# A nanobody against a Flavobacterium DUF3592 protein

A glutamine sits in a short turn between two strands of our target, a DUF3592 domain-containing protein from Flavobacterium. Its amide can both donate and accept hydrogen bonds, and the starting nanobody gathers polar side chains around it. Every structure here is a computer model, and every binding effect is predicted from those models rather than measured.

Target sequence: MTRTEKILGTLFCLTMVFFIYLSNRDESKNNEMINKSKFTTIAKVYEIKSGKTYTYARFYFFFNQEKYYSGDYVSNDMRKTINRYYRVDLSSVDPKYSKIHLDQEVTDSIEIVKAGFKYK

Starting nanobody: QVQLVESGGGLVQPGGSLRLSCAASRSNLDDYSMGWYRQAPGKERESVASHLFLGTTYYADSVKGRFTISRDNAKNTVYLQMNSLKPEDTAVYYCTTRELDSDEPSWGQGTQVTVSS

Predicted complex (target, then binder):
Amino acid sequence: MTRTEKILGTLFCLTMVFFIYLSNRDESKNNEMINKSKFTTIAKVYEIKSGKTYTYARFYFFFNQEKYYSGDYVSNDMRKTINRYYRVDLSSVDPKYSKIHLDQEVTDSIEIVKAGFKYK
Amino acid sequence: QVQLVESGGGLVQPGGSLRLSCAASRSNLDDYSMGWYRQAPGKERESVASHLFLGTTYYADSVKGRFTISRDNAKNTVYLQMNSLKPEDTAVYYCTTRELDSDEPSWGQGTQVTVSS
């Protein structure tokens, strides 16, 4: 490998490490905020955005008469989750900090209505 | 639109009690949550207590054990019993309602509560 190729490869690796660091920091802050004042409820997924390297779920939930929109990166193709209901953990102090659990679907109409949704 | 009429505010000594009432214009309250917010001068509006869907309740930490929310569906009315009042409870109290899956609640005009010696 040329000196230039070694330099470019090193810069690429450092860039990738930096993005991993930023992602982990953001996730740690979100988890910290949720764990300080955790409240568990139900969110509805209304949109899945998929790229080649990412999937982003958009969801909303209600906390005490207020509606909150949020989103999270998820690991798999989750288009089947659209218009379905899942457990979500949120910070009761700042509900914009939230974590949806797409492996925990809720189908009980009573729980869904308790969370503030019209269930069809 | 649901119209909301608050009543029961006033001036009271510290340690005293007041009961707020909020009458809703709609006859079927099963589809609505109802609750109370308050706003003190120079402060952000905050949630106080809510009677949520299917009888679930919410209370702000600052009022737990002192305030009780209740609901009379026959009268389309929600009540806030406020006991052991403190000067910090001084605010305009607003009744709110929100129907299932709605984006925004409906608001009453507010009623003043003043706790002062």
């Amino acid at each position: 490998m040329t000196r230039t190729e070694k330099i470019l490869g090193t810069l690429f690796c450092l860039t990738m490490v930096f993005f991993i660091y930023l992602s982990n920091r953001d996730e740690s802050k979100n988890n910290e905020m949720i764990n300080k004042s955790k409240f568990t409820t139900i969110a509805k997924v209304y949109e899945i955005k998929s790229g080649k390297t990412y999937t982003y779920a958009r969801f909303y939930f209600f906390f005490n008469q207020e509606k909150y929109y949020s989103g999270d990166y998820v690991s798999n193709d989750m288009r089947k989750t659209i218009n379905r209901y899942y457990r979500v953990d949120l910070s009761s102090v700042d509900p914009k900090y939230s974590k949806i659990h797409l492996d925990q679907e809720v189908t009980d109409s009573i729980e869904i209505v308790k969370a503030g949704f019209k269930y069809k | 639109q649901v119209q909301l009429v608050e009543s029961g505010g006033g001036l009271v000594q510290p340690g005293g009690s007041l009961r707020l009432s909020c009458a809703a214009s709609r006859s079927n309250l099963d589809d609505y949550s109802m609750g109370w917010y308050r706003q003190a001068p120079g402060k952000e509006r905050e949630s106080v207590a809510s009677h949520l869907f299917l009888g679930t309740t919410y209370y702000a930490d600052s009022v737990k054990g002192r305030f009780t929310i209740s609901r009379d569906n026959a009268k389309n009315t929600v009540y806030l019993q406020m006991n052991s009042l403190k000067p910090e409870d001084t605010a305009v109290y607003y009744c709110t309602t929100r129907e299932l899956d709605s984006d925004e609640p409906s608001w009453g005009q507010g009623t003043q509560v003043t706790v002062s010696s």

Numbering runs sequentially along each chain, without an antibody scheme. That glutamine is target Gln65, which hydrogen-bonds to binder Ser33, Ser50 and Thr96. The site also includes the neighboring Asn64, a group of phenylalanines, and a helix end and loop running from Val113 to Lys118. Each design mutates the current lead and is compared with it.

## CDR2 and CDR3 at the turn and helix end

Q: Binder Tyr58 in CDR2 rests on target Asn64, while Pro105 in CDR3 has no steady contact. Are tyrosine 58 to glutamine and proline 105 to histidine predicted to strengthen or weaken binding?

A: To weaken it greatly. The model finds no reliable binding pose. Losing the ring at 58 may remove useful surface, though replacing proline could also loosen CDR3.

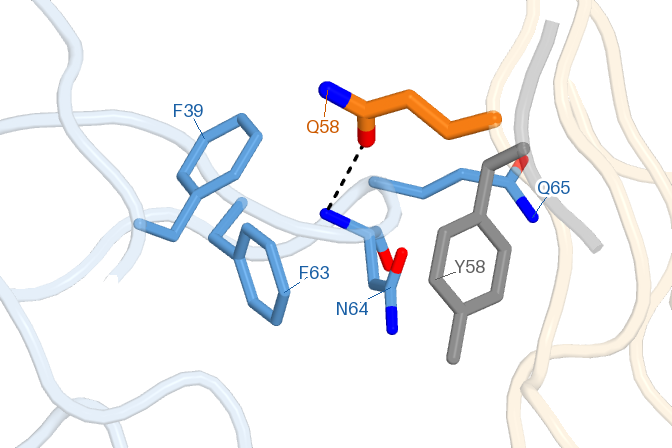
Tyrosine 58 to glutamine near target Phe39, Phe63, Asn64 and Gln65, with the old side chain gray, the new one orange and target residues blue. Throughout, dashed lines are the polar contacts of just the one model drawn; only those that persist from model to model count as bonds in the text.

Q: Binder Leu54 touches target Val113 and Lys114, Tyr58 touches Asn64, and Leu100 lies along Val113 and Gly116 to Lys118. Do leucine 54 to glutamate, tyrosine 58 to serine and leucine 100 to glutamine disrupt association?

A: Yes, severely in the prediction, and no convincing complex forms. Together these polar replacements probably strip away too much nonpolar contact.

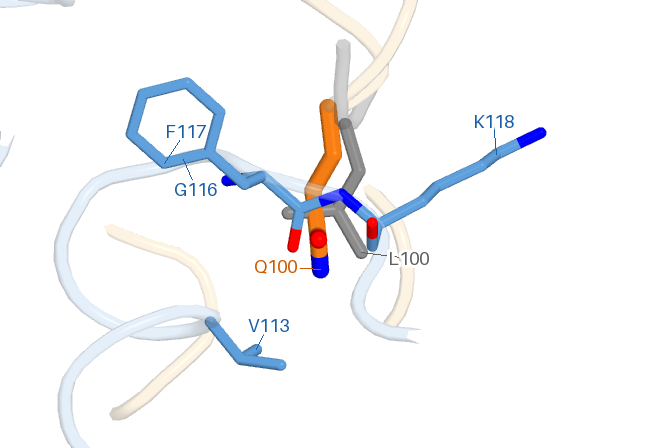
Leucine 100 to glutamine, overlaid on the earlier pose beside target Val113, Gly116, Phe117 and Lys118.

Q: Take binder Tyr58 again, on target Asn64, and Leu100, on the loop after the helix. With tyrosine 58 to arginine and leucine 100 to arginine, would binding suffer?

A: Yes, predicted binding suffers badly and the pose becomes uncertain. Added positive charge may sit poorly near target Lys114 and Lys118. The starting design remains the current lead.

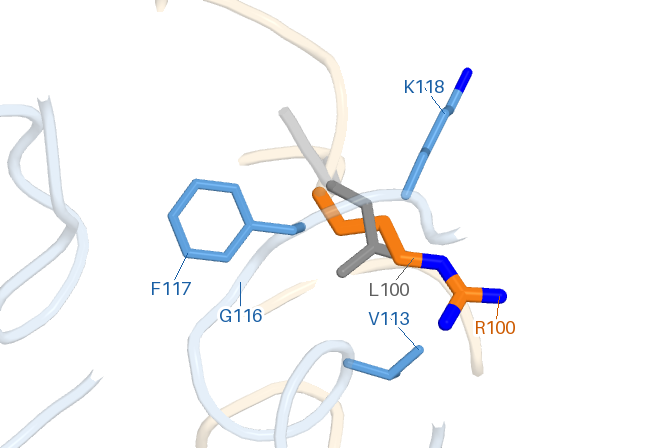
Leucine 100 to arginine, overlaid on the earlier pose beside target Val113, Gly116, Phe117 and Lys118.

Q: Binder Leu54 leans on target Val113 and Lys114, and Ser102 grazes Phe62 and Lys67. What do leucine 54 to glycine and serine 102 to alanine do to affinity?

A: They raise predicted affinity, giving a new current lead. Gly54 only brushes target Lys114, and Ala102 stays marginal. Binder Ser33 gains a hydrogen bond to the target's Asn64 backbone, while Tyr37 loses its bond to Glu66. Glycine may let CDR2 settle more comfortably, but neither mutation is tested alone.

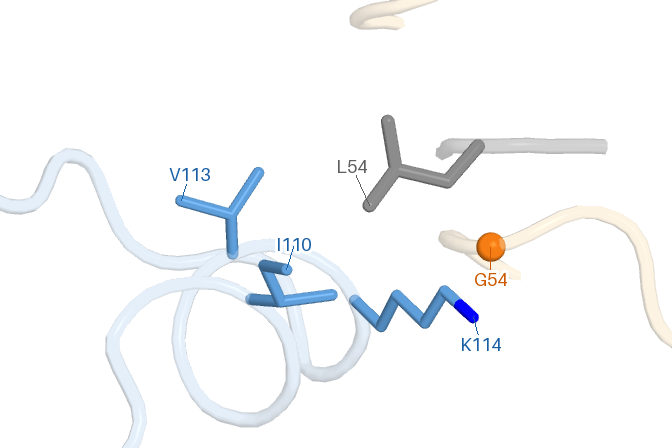
Leucine 54 to glycine near target Ile110, Val113 and Lys114.

Q: In CDR2, Leu52 touches target Phe39 and Asn64, Thr56 has no steady partner, and Tyr58 now meets Phe63 and Asn64. Would you keep or drop leucine 52 to asparagine, threonine 56 to aspartate and tyrosine 58 to phenylalanine?

A: Keep them; predicted binding improves, and this becomes the current lead. Asn52 hydrogen-bonds to target Asn64, Asp56 grazes Lys114, and Phe58 spreads across Phe39, Phe63, Asn64 and Ser92. Pairing amide with amide and ring with rings plausibly helps, although the three mutations share the credit.

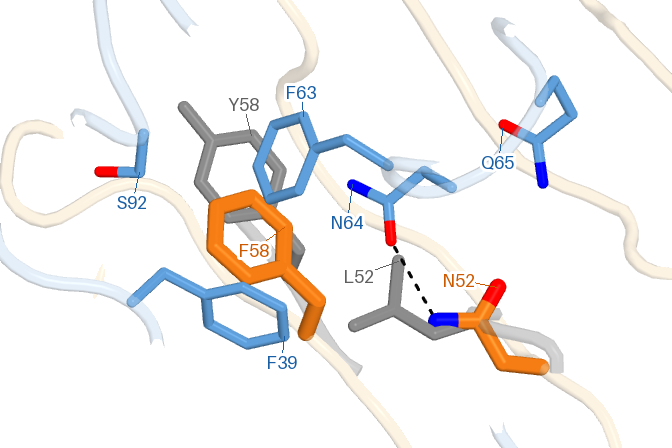
Tyrosine 58 to phenylalanine and leucine 52 to asparagine near target Phe39, Phe63, Asn64, Gln65 and Ser92.

## The rim of the site and the helix end

Q: Binder Asp31 in CDR1 has no steady contact, and Ala102 only skims target Phe62 and Lys67. Are aspartate 31 to leucine and alanine 102 to serine predicted to strengthen or weaken binding?

A: To weaken it, so the pair is set aside. Both positions remain peripheral. Binder Asn52 loses its hydrogen bond to target Asn64 while Ser50 gains one, and these shifts do not clearly explain the decline.

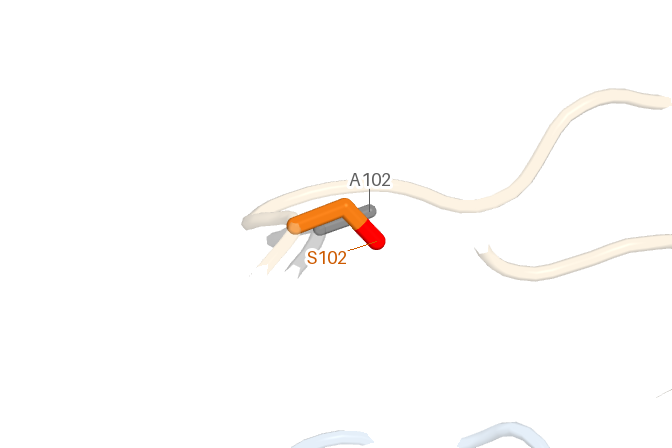
Alanine 102 to serine, with no target residue close enough to be drawn.

Q: Binder Asn28 makes no lasting contact, while Phe53 lies against target Lys114 and Gly116. Do asparagine 28 to aspartate and phenylalanine 53 to arginine disrupt association?

A: Yes, predicted association is heavily disrupted. Asp28 stays clear of the target, and Arg53 rests on its Val113 and Lys114. Binder Tyr32 gains contact with target Phe62, Asn64 and Lys114, while framework Tyr37 and Ser47 lose contacts around the turn. That exchange offers no obvious reason for so large a loss.

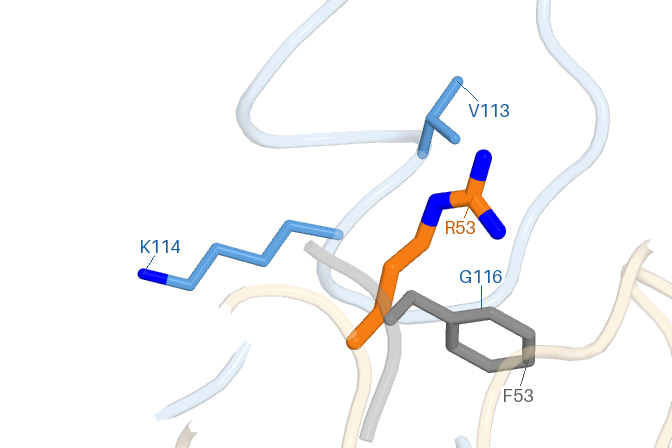
Phenylalanine 53 to arginine near target Val113, Lys114 and Gly116.

## Around Asn64 and Gln65

Q: Binder Ser50 touches target Asn64 and hydrogen-bonds to Gln65, and Phe53 covers Lys114 and Gly116. With serine 50 to aspartate and phenylalanine 53 to valine, would binding suffer?

A: Yes, predicted binding falls sharply, with no dependable pose. Aspartate would bring a charge into a snug, neutral hydrogen-bonding site, and valine offers less surface than the ring.

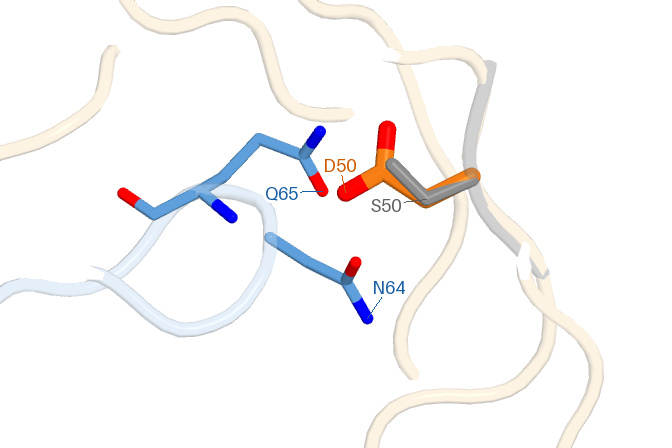
Serine 50 to aspartate, overlaid on the earlier pose beside target Asn64 and Gln65.

Q: Binder Ser50 holds the turn, Phe53 meets the helix end, and Phe58 lies on target Phe39, Phe63, Asn64 and Ser92. What do serine 50 to tryptophan, phenylalanine 53 to histidine and phenylalanine 58 to serine do to affinity?

A: They lower predicted affinity a great deal, and the model cannot place the binder reliably. Tryptophan probably crowds the turn, while serine at 58 would leave the target's rings uncovered.

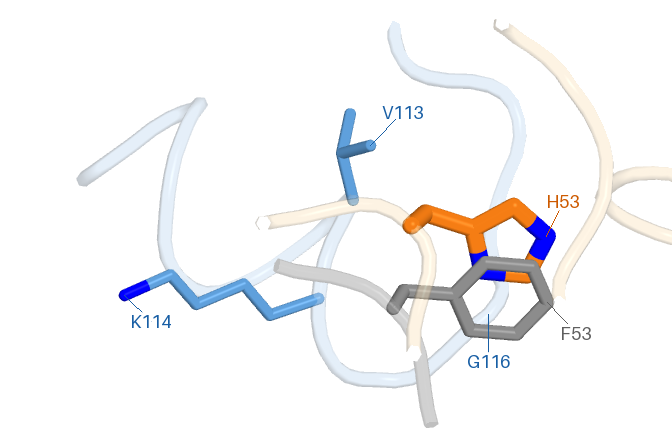
Phenylalanine 53 to histidine near target Val113, Lys114 and Gly116.

Q: In CDR3, Thr97 grazes target Gln65, while Arg98 lies on Phe62 and Gln65 and hydrogen-bonds to the Asn64 and Gln65 backbone. Would you keep or drop threonine 97 to arginine with arginine 98 to tyrosine?

A: Drop them; predicted binding is far poorer and no clear pose emerges. Tyrosine probably cannot reproduce arginine's spread of hydrogen-bond donors, and an arginine one position earlier is likely to point elsewhere.

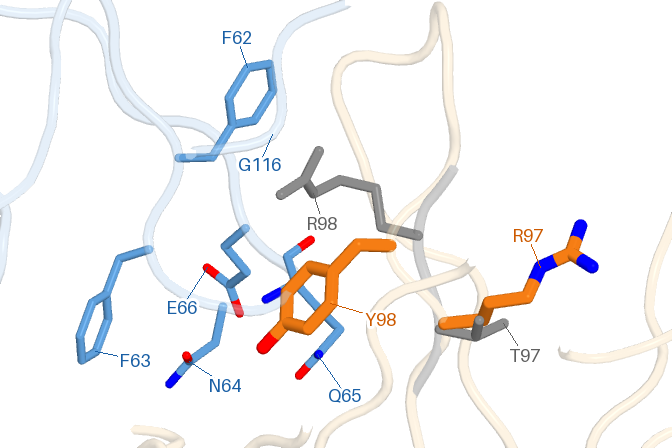
Arginine 98 to tyrosine and threonine 97 to arginine, overlaid on the earlier pose beside target Phe62, Asn64, Gln65 and Glu66.

## CDR1 and CDR2 between the turn and the helix

Q: Binder Asp31 has no steady partner, Phe53 touches target Lys114 and Gly116, and Ala102 skims Phe62 and Lys67. Are aspartate 31 to leucine, phenylalanine 53 to arginine and alanine 102 to serine predicted to strengthen or weaken binding?

A: To strengthen it, and all three enter the current lead. Leu31 and Ser102 stay peripheral, and Arg53 lies on target Val113 and Lys114. Binder Tyr32 gains target Phe62, Lys114 and Ala115, while Tyr37 and Ser47 give up contacts around the turn.

Each mutation has already appeared in a poorer design, so the combination seems to matter. Tyr32 also gains contacts in the earlier Arg53 design, so its shift alone cannot explain the improvement.

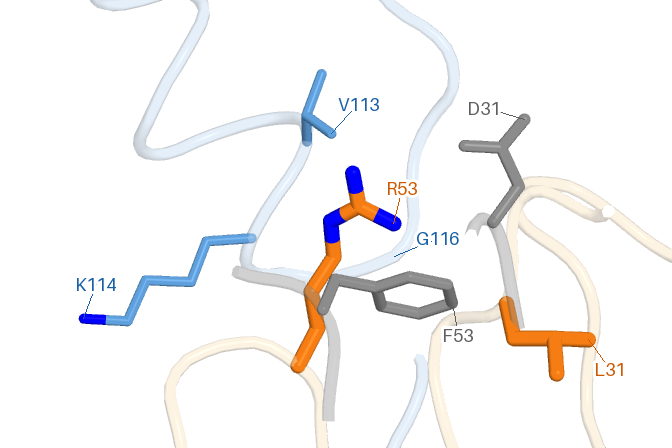
Phenylalanine 53 to arginine and aspartate 31 to leucine, shown with target Val113, Lys114 and Gly116.

Q: Binder Tyr32 now spans target Phe62 to Asn64 and Lys114 to Gly116, and Ser33 and Ser50 both hydrogen-bond to Gln65. Do tyrosine 32 to serine, serine 33 to leucine and serine 50 to glutamate disrupt association?

A: Yes, drastically in the model, which settles on no pose. The likely cost is losing the ring that bridges both target segments while crowding the turn with larger side chains.

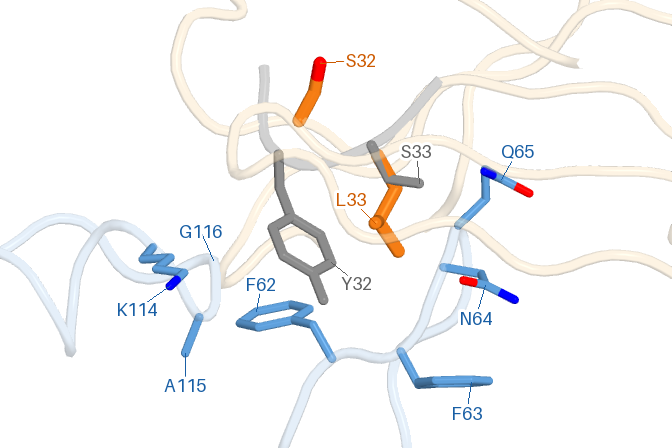
Tyrosine 32 to serine and serine 33 to leucine, overlaid on the earlier pose beside target Phe62 to Gln65 and Lys114 to Gly116.

Q: Binder Ser50 bonds to target Gln65, Arg53 rests on Val113 and Lys114, and Ser102 grazes Phe62 and Lys67. With serine 50 to valine, arginine 53 to tyrosine and serine 102 to tyrosine, would binding suffer?

A: Yes, the predicted loss is large, and no trustworthy pose remains. Valine is compact but cannot replace the hydroxyl's hydrogen bond. The new rings may add to the trouble.

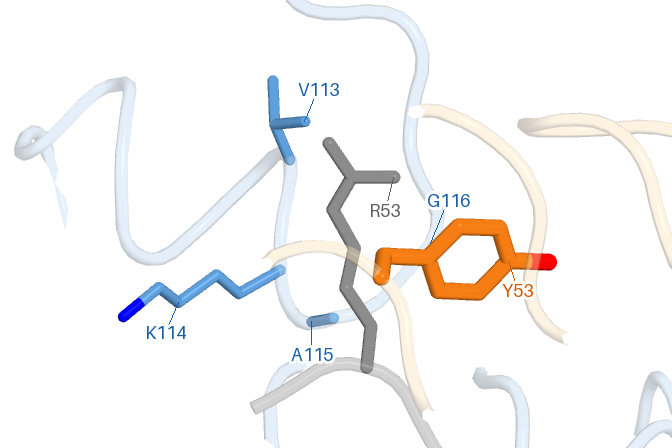
Arginine 53 to tyrosine near target Val113, Lys114, Ala115 and Gly116.

Q: Binder Arg53 touches target Val113 and Lys114, Gly54 brushes Lys114, and Phe58 covers Phe39, Phe63 and Ser92. What do arginine 53 to phenylalanine, glycine 54 to leucine and phenylalanine 58 to tyrosine do to affinity?

A: They lower predicted affinity steeply. Phe53 finds no steady partner, Leu54 reaches target Val113, and Tyr58 trades Phe39 and Ser92 for Asn64. New salt bridges, from binder Asp30 to target Lys118 and binder Arg45 to target Glu66, do not compensate. Restoring these starting residues seems to unsettle the fit of CDR2.

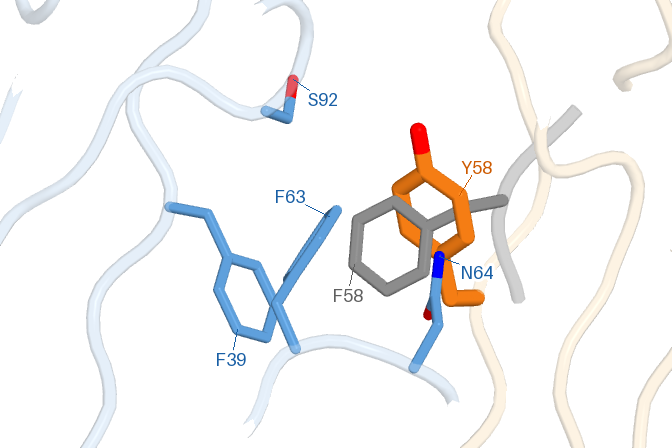
Phenylalanine 58 to tyrosine near target Phe39, Phe63, Asn64 and Ser92.

## The Gly116 to Lys118 loop and its neighbors

Q: Binder Phe58 sits on target Phe39, Phe63 and Ser92, Thr97 skims Gln65, and Leu100 follows Gly116 to Lys118. Would you keep or drop phenylalanine 58 to aspartate, threonine 97 to asparagine and leucine 100 to methionine?

A: Drop them; predicted binding is much weaker and the pose is unresolved. Methionine is a mild substitute for leucine, so a charge against the target's aromatic patch is the likelier cause.

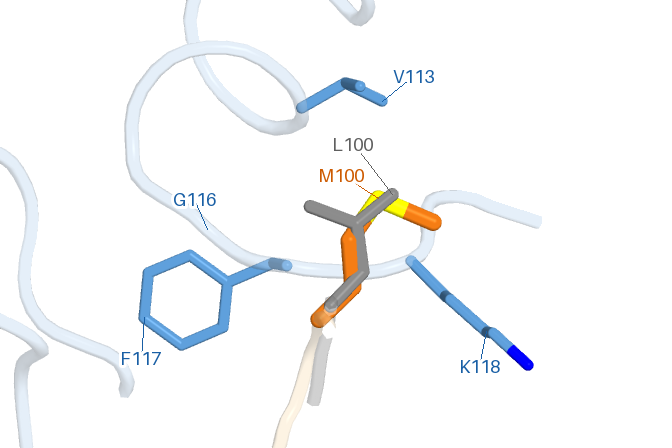
Leucine 100 to methionine, overlaid on the earlier pose beside target Val113, Gly116, Phe117 and Lys118.

Q: Binder Arg53 lies on target Val113 and Lys114, while Asp101 touches Phe117 and Lys118 and hydrogen-bonds to the Gly116 and Lys118 backbone. Are arginine 53 to aspartate and aspartate 101 to isoleucine predicted to strengthen or weaken binding?

A: To weaken it greatly, leaving no credible pose. Isoleucine has no side-chain acceptor for the target's backbone, and aspartate at 53 may be too short to cover the helix end.

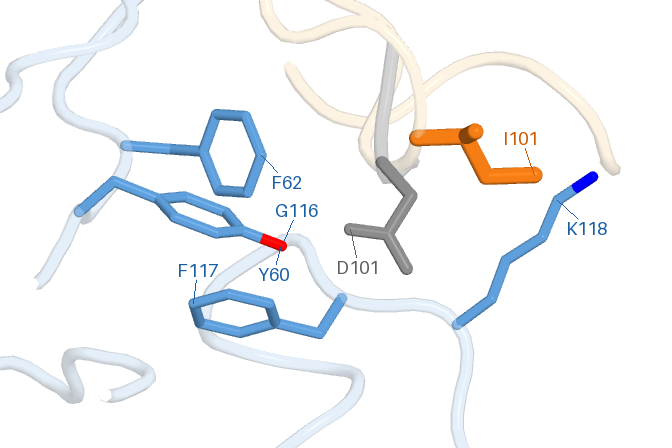
Aspartate 101 to isoleucine, overlaid on the earlier pose beside target Tyr60, Phe62 and Gly116 to Lys118.

Q: Binder Tyr32 bridges the turn and helix end, Asn52 bonds to target Asn64, and Asp101 grips Gly116 to Lys118. Do tyrosine 32 to methionine, asparagine 52 to glutamine and aspartate 101 to glutamine disrupt association?

A: Yes, predicted association is far weaker. Met32 has no steady contact, Gln52 only grazes target Phe39 and Lys114, and Gln101 retains just a hydrogen bond from its backbone to Lys118. Similar chemistry apparently cannot make up for different length and shape.

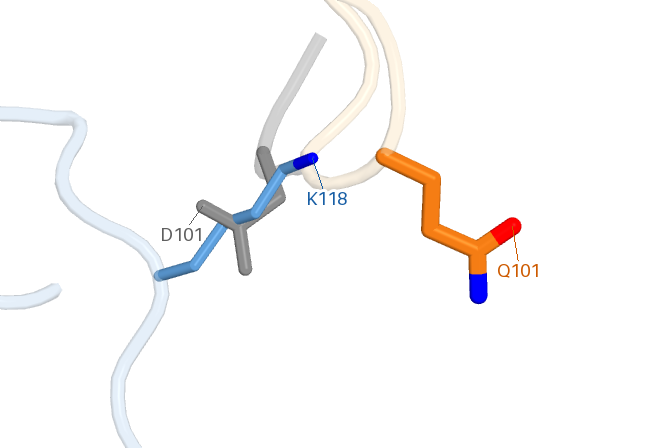
Aspartate 101 to glutamine beside target Lys118, with the previous binder overlaid on the new pose.

## The residues flanking Gln65 and Lys114

Q: Binder Ser50 meets target Asn64 and Gln65, and Gly54 lightly touches Lys114. With serine 50 to lysine and glycine 54 to arginine, would binding suffer?

A: Yes, severely by prediction, and the binder has no well-defined placement. Both positions probably lack room for long side chains, and arginine adds positive charge near target Lys114.

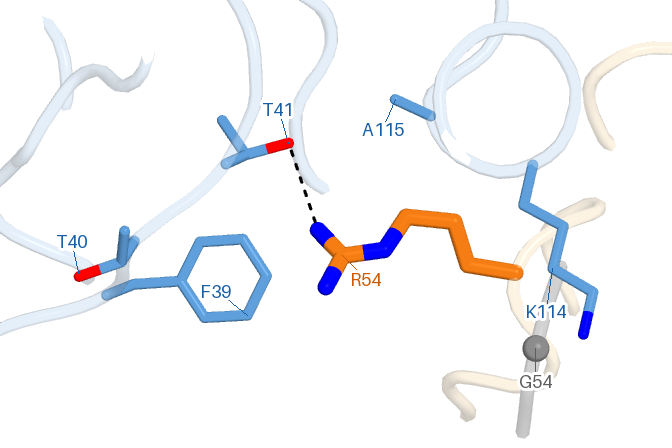
Glycine 54 to arginine near target Phe39, Thr40, Thr41, Lys114 and Ala115.

Q: Binder Ser33 touches target Asn64 and bonds to Gln65, Arg53 lies on Val113 and Lys114, and Thr96 rests against Gln65. What do serine 33 to aspartate, arginine 53 to leucine and threonine 96 to tyrosine do to affinity?

A: They lower predicted affinity by a wide margin. Leu53 keeps the helix contacts, and Asp33 and Tyr96 both touch target Gln65, but the hydrogen bond from position 33 disappears. Binder Asn52 and Asp101 also lose bonds, to target Asn64 and Lys118, though others form. Extra bulk around the glutamine may distort the fit.

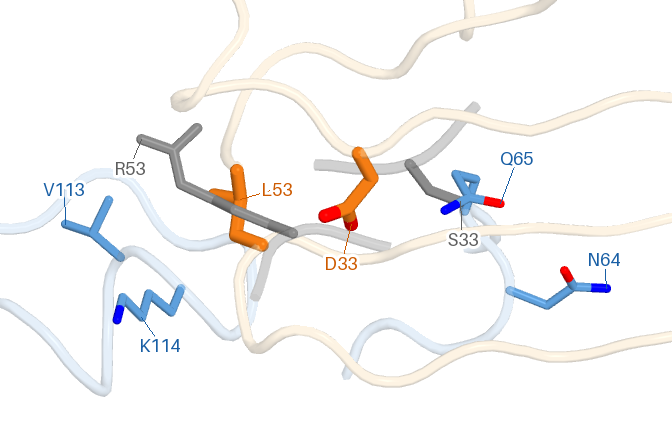
Serine 33 to aspartate and arginine 53 to leucine near target Asn64, Gln65, Val113 and Lys114.

## The whole interface

The best design is the current lead, carrying aspartate 31 to leucine, leucine 52 to asparagine, phenylalanine 53 to arginine, leucine 54 to glycine, threonine 56 to aspartate and tyrosine 58 to phenylalanine. Position 102 is serine again. Its interface is modelled with confidence, and its predicted binding is far better than the start's.

Final nanobody: QVQLVESGGGLVQPGGSLRLSCAASRSNLDLYSMGWYRQAPGKERESVASHNRGGDTFYADSVKGRFTISRDNAKNTVYLQMNSLKPEDTAVYYCTTRELDSDEPSWGQGTQVTVSS

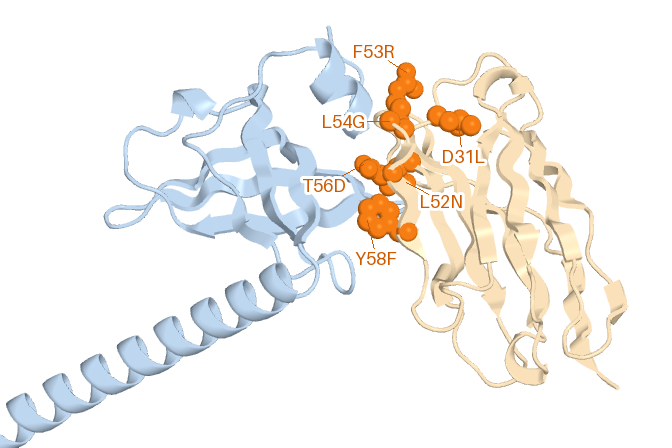
The final complex, with the target pale blue, the binder pale orange and side chains that differ from the start as orange spheres.

What does this target want? Mutations come in groups, so each preference is an inference. Around target Asn64 and Gln65, the predictions favor compact, neutral polar partners: binder Ser33, Ser50, Asn52 and Thr96, with Arg98 reaching the turn's backbone. They favor rings on either side, with binder Phe58 on target Phe39 and Phe63, and Tyr32 bridging Phe62 and the helix end.

Along target Gly116 to Lys118, they favor nonpolar Leu100 and the short carboxylate of Asp101. Binder Tyr37 and Asp103 pair with target Glu66 and Lys67 throughout the starting and final models, though neither is mutated. At the helix end, Arg53 with Gly54 is favored, but the arginine's value depends on the accompanying mutations.

The predictions argue against bulk or charge at binder positions 33 and 50, against replacing the rings at 32 and 58 with nonaromatic side chains, and against giving up the backbone hydrogen bonds of Arg98 and Asp101.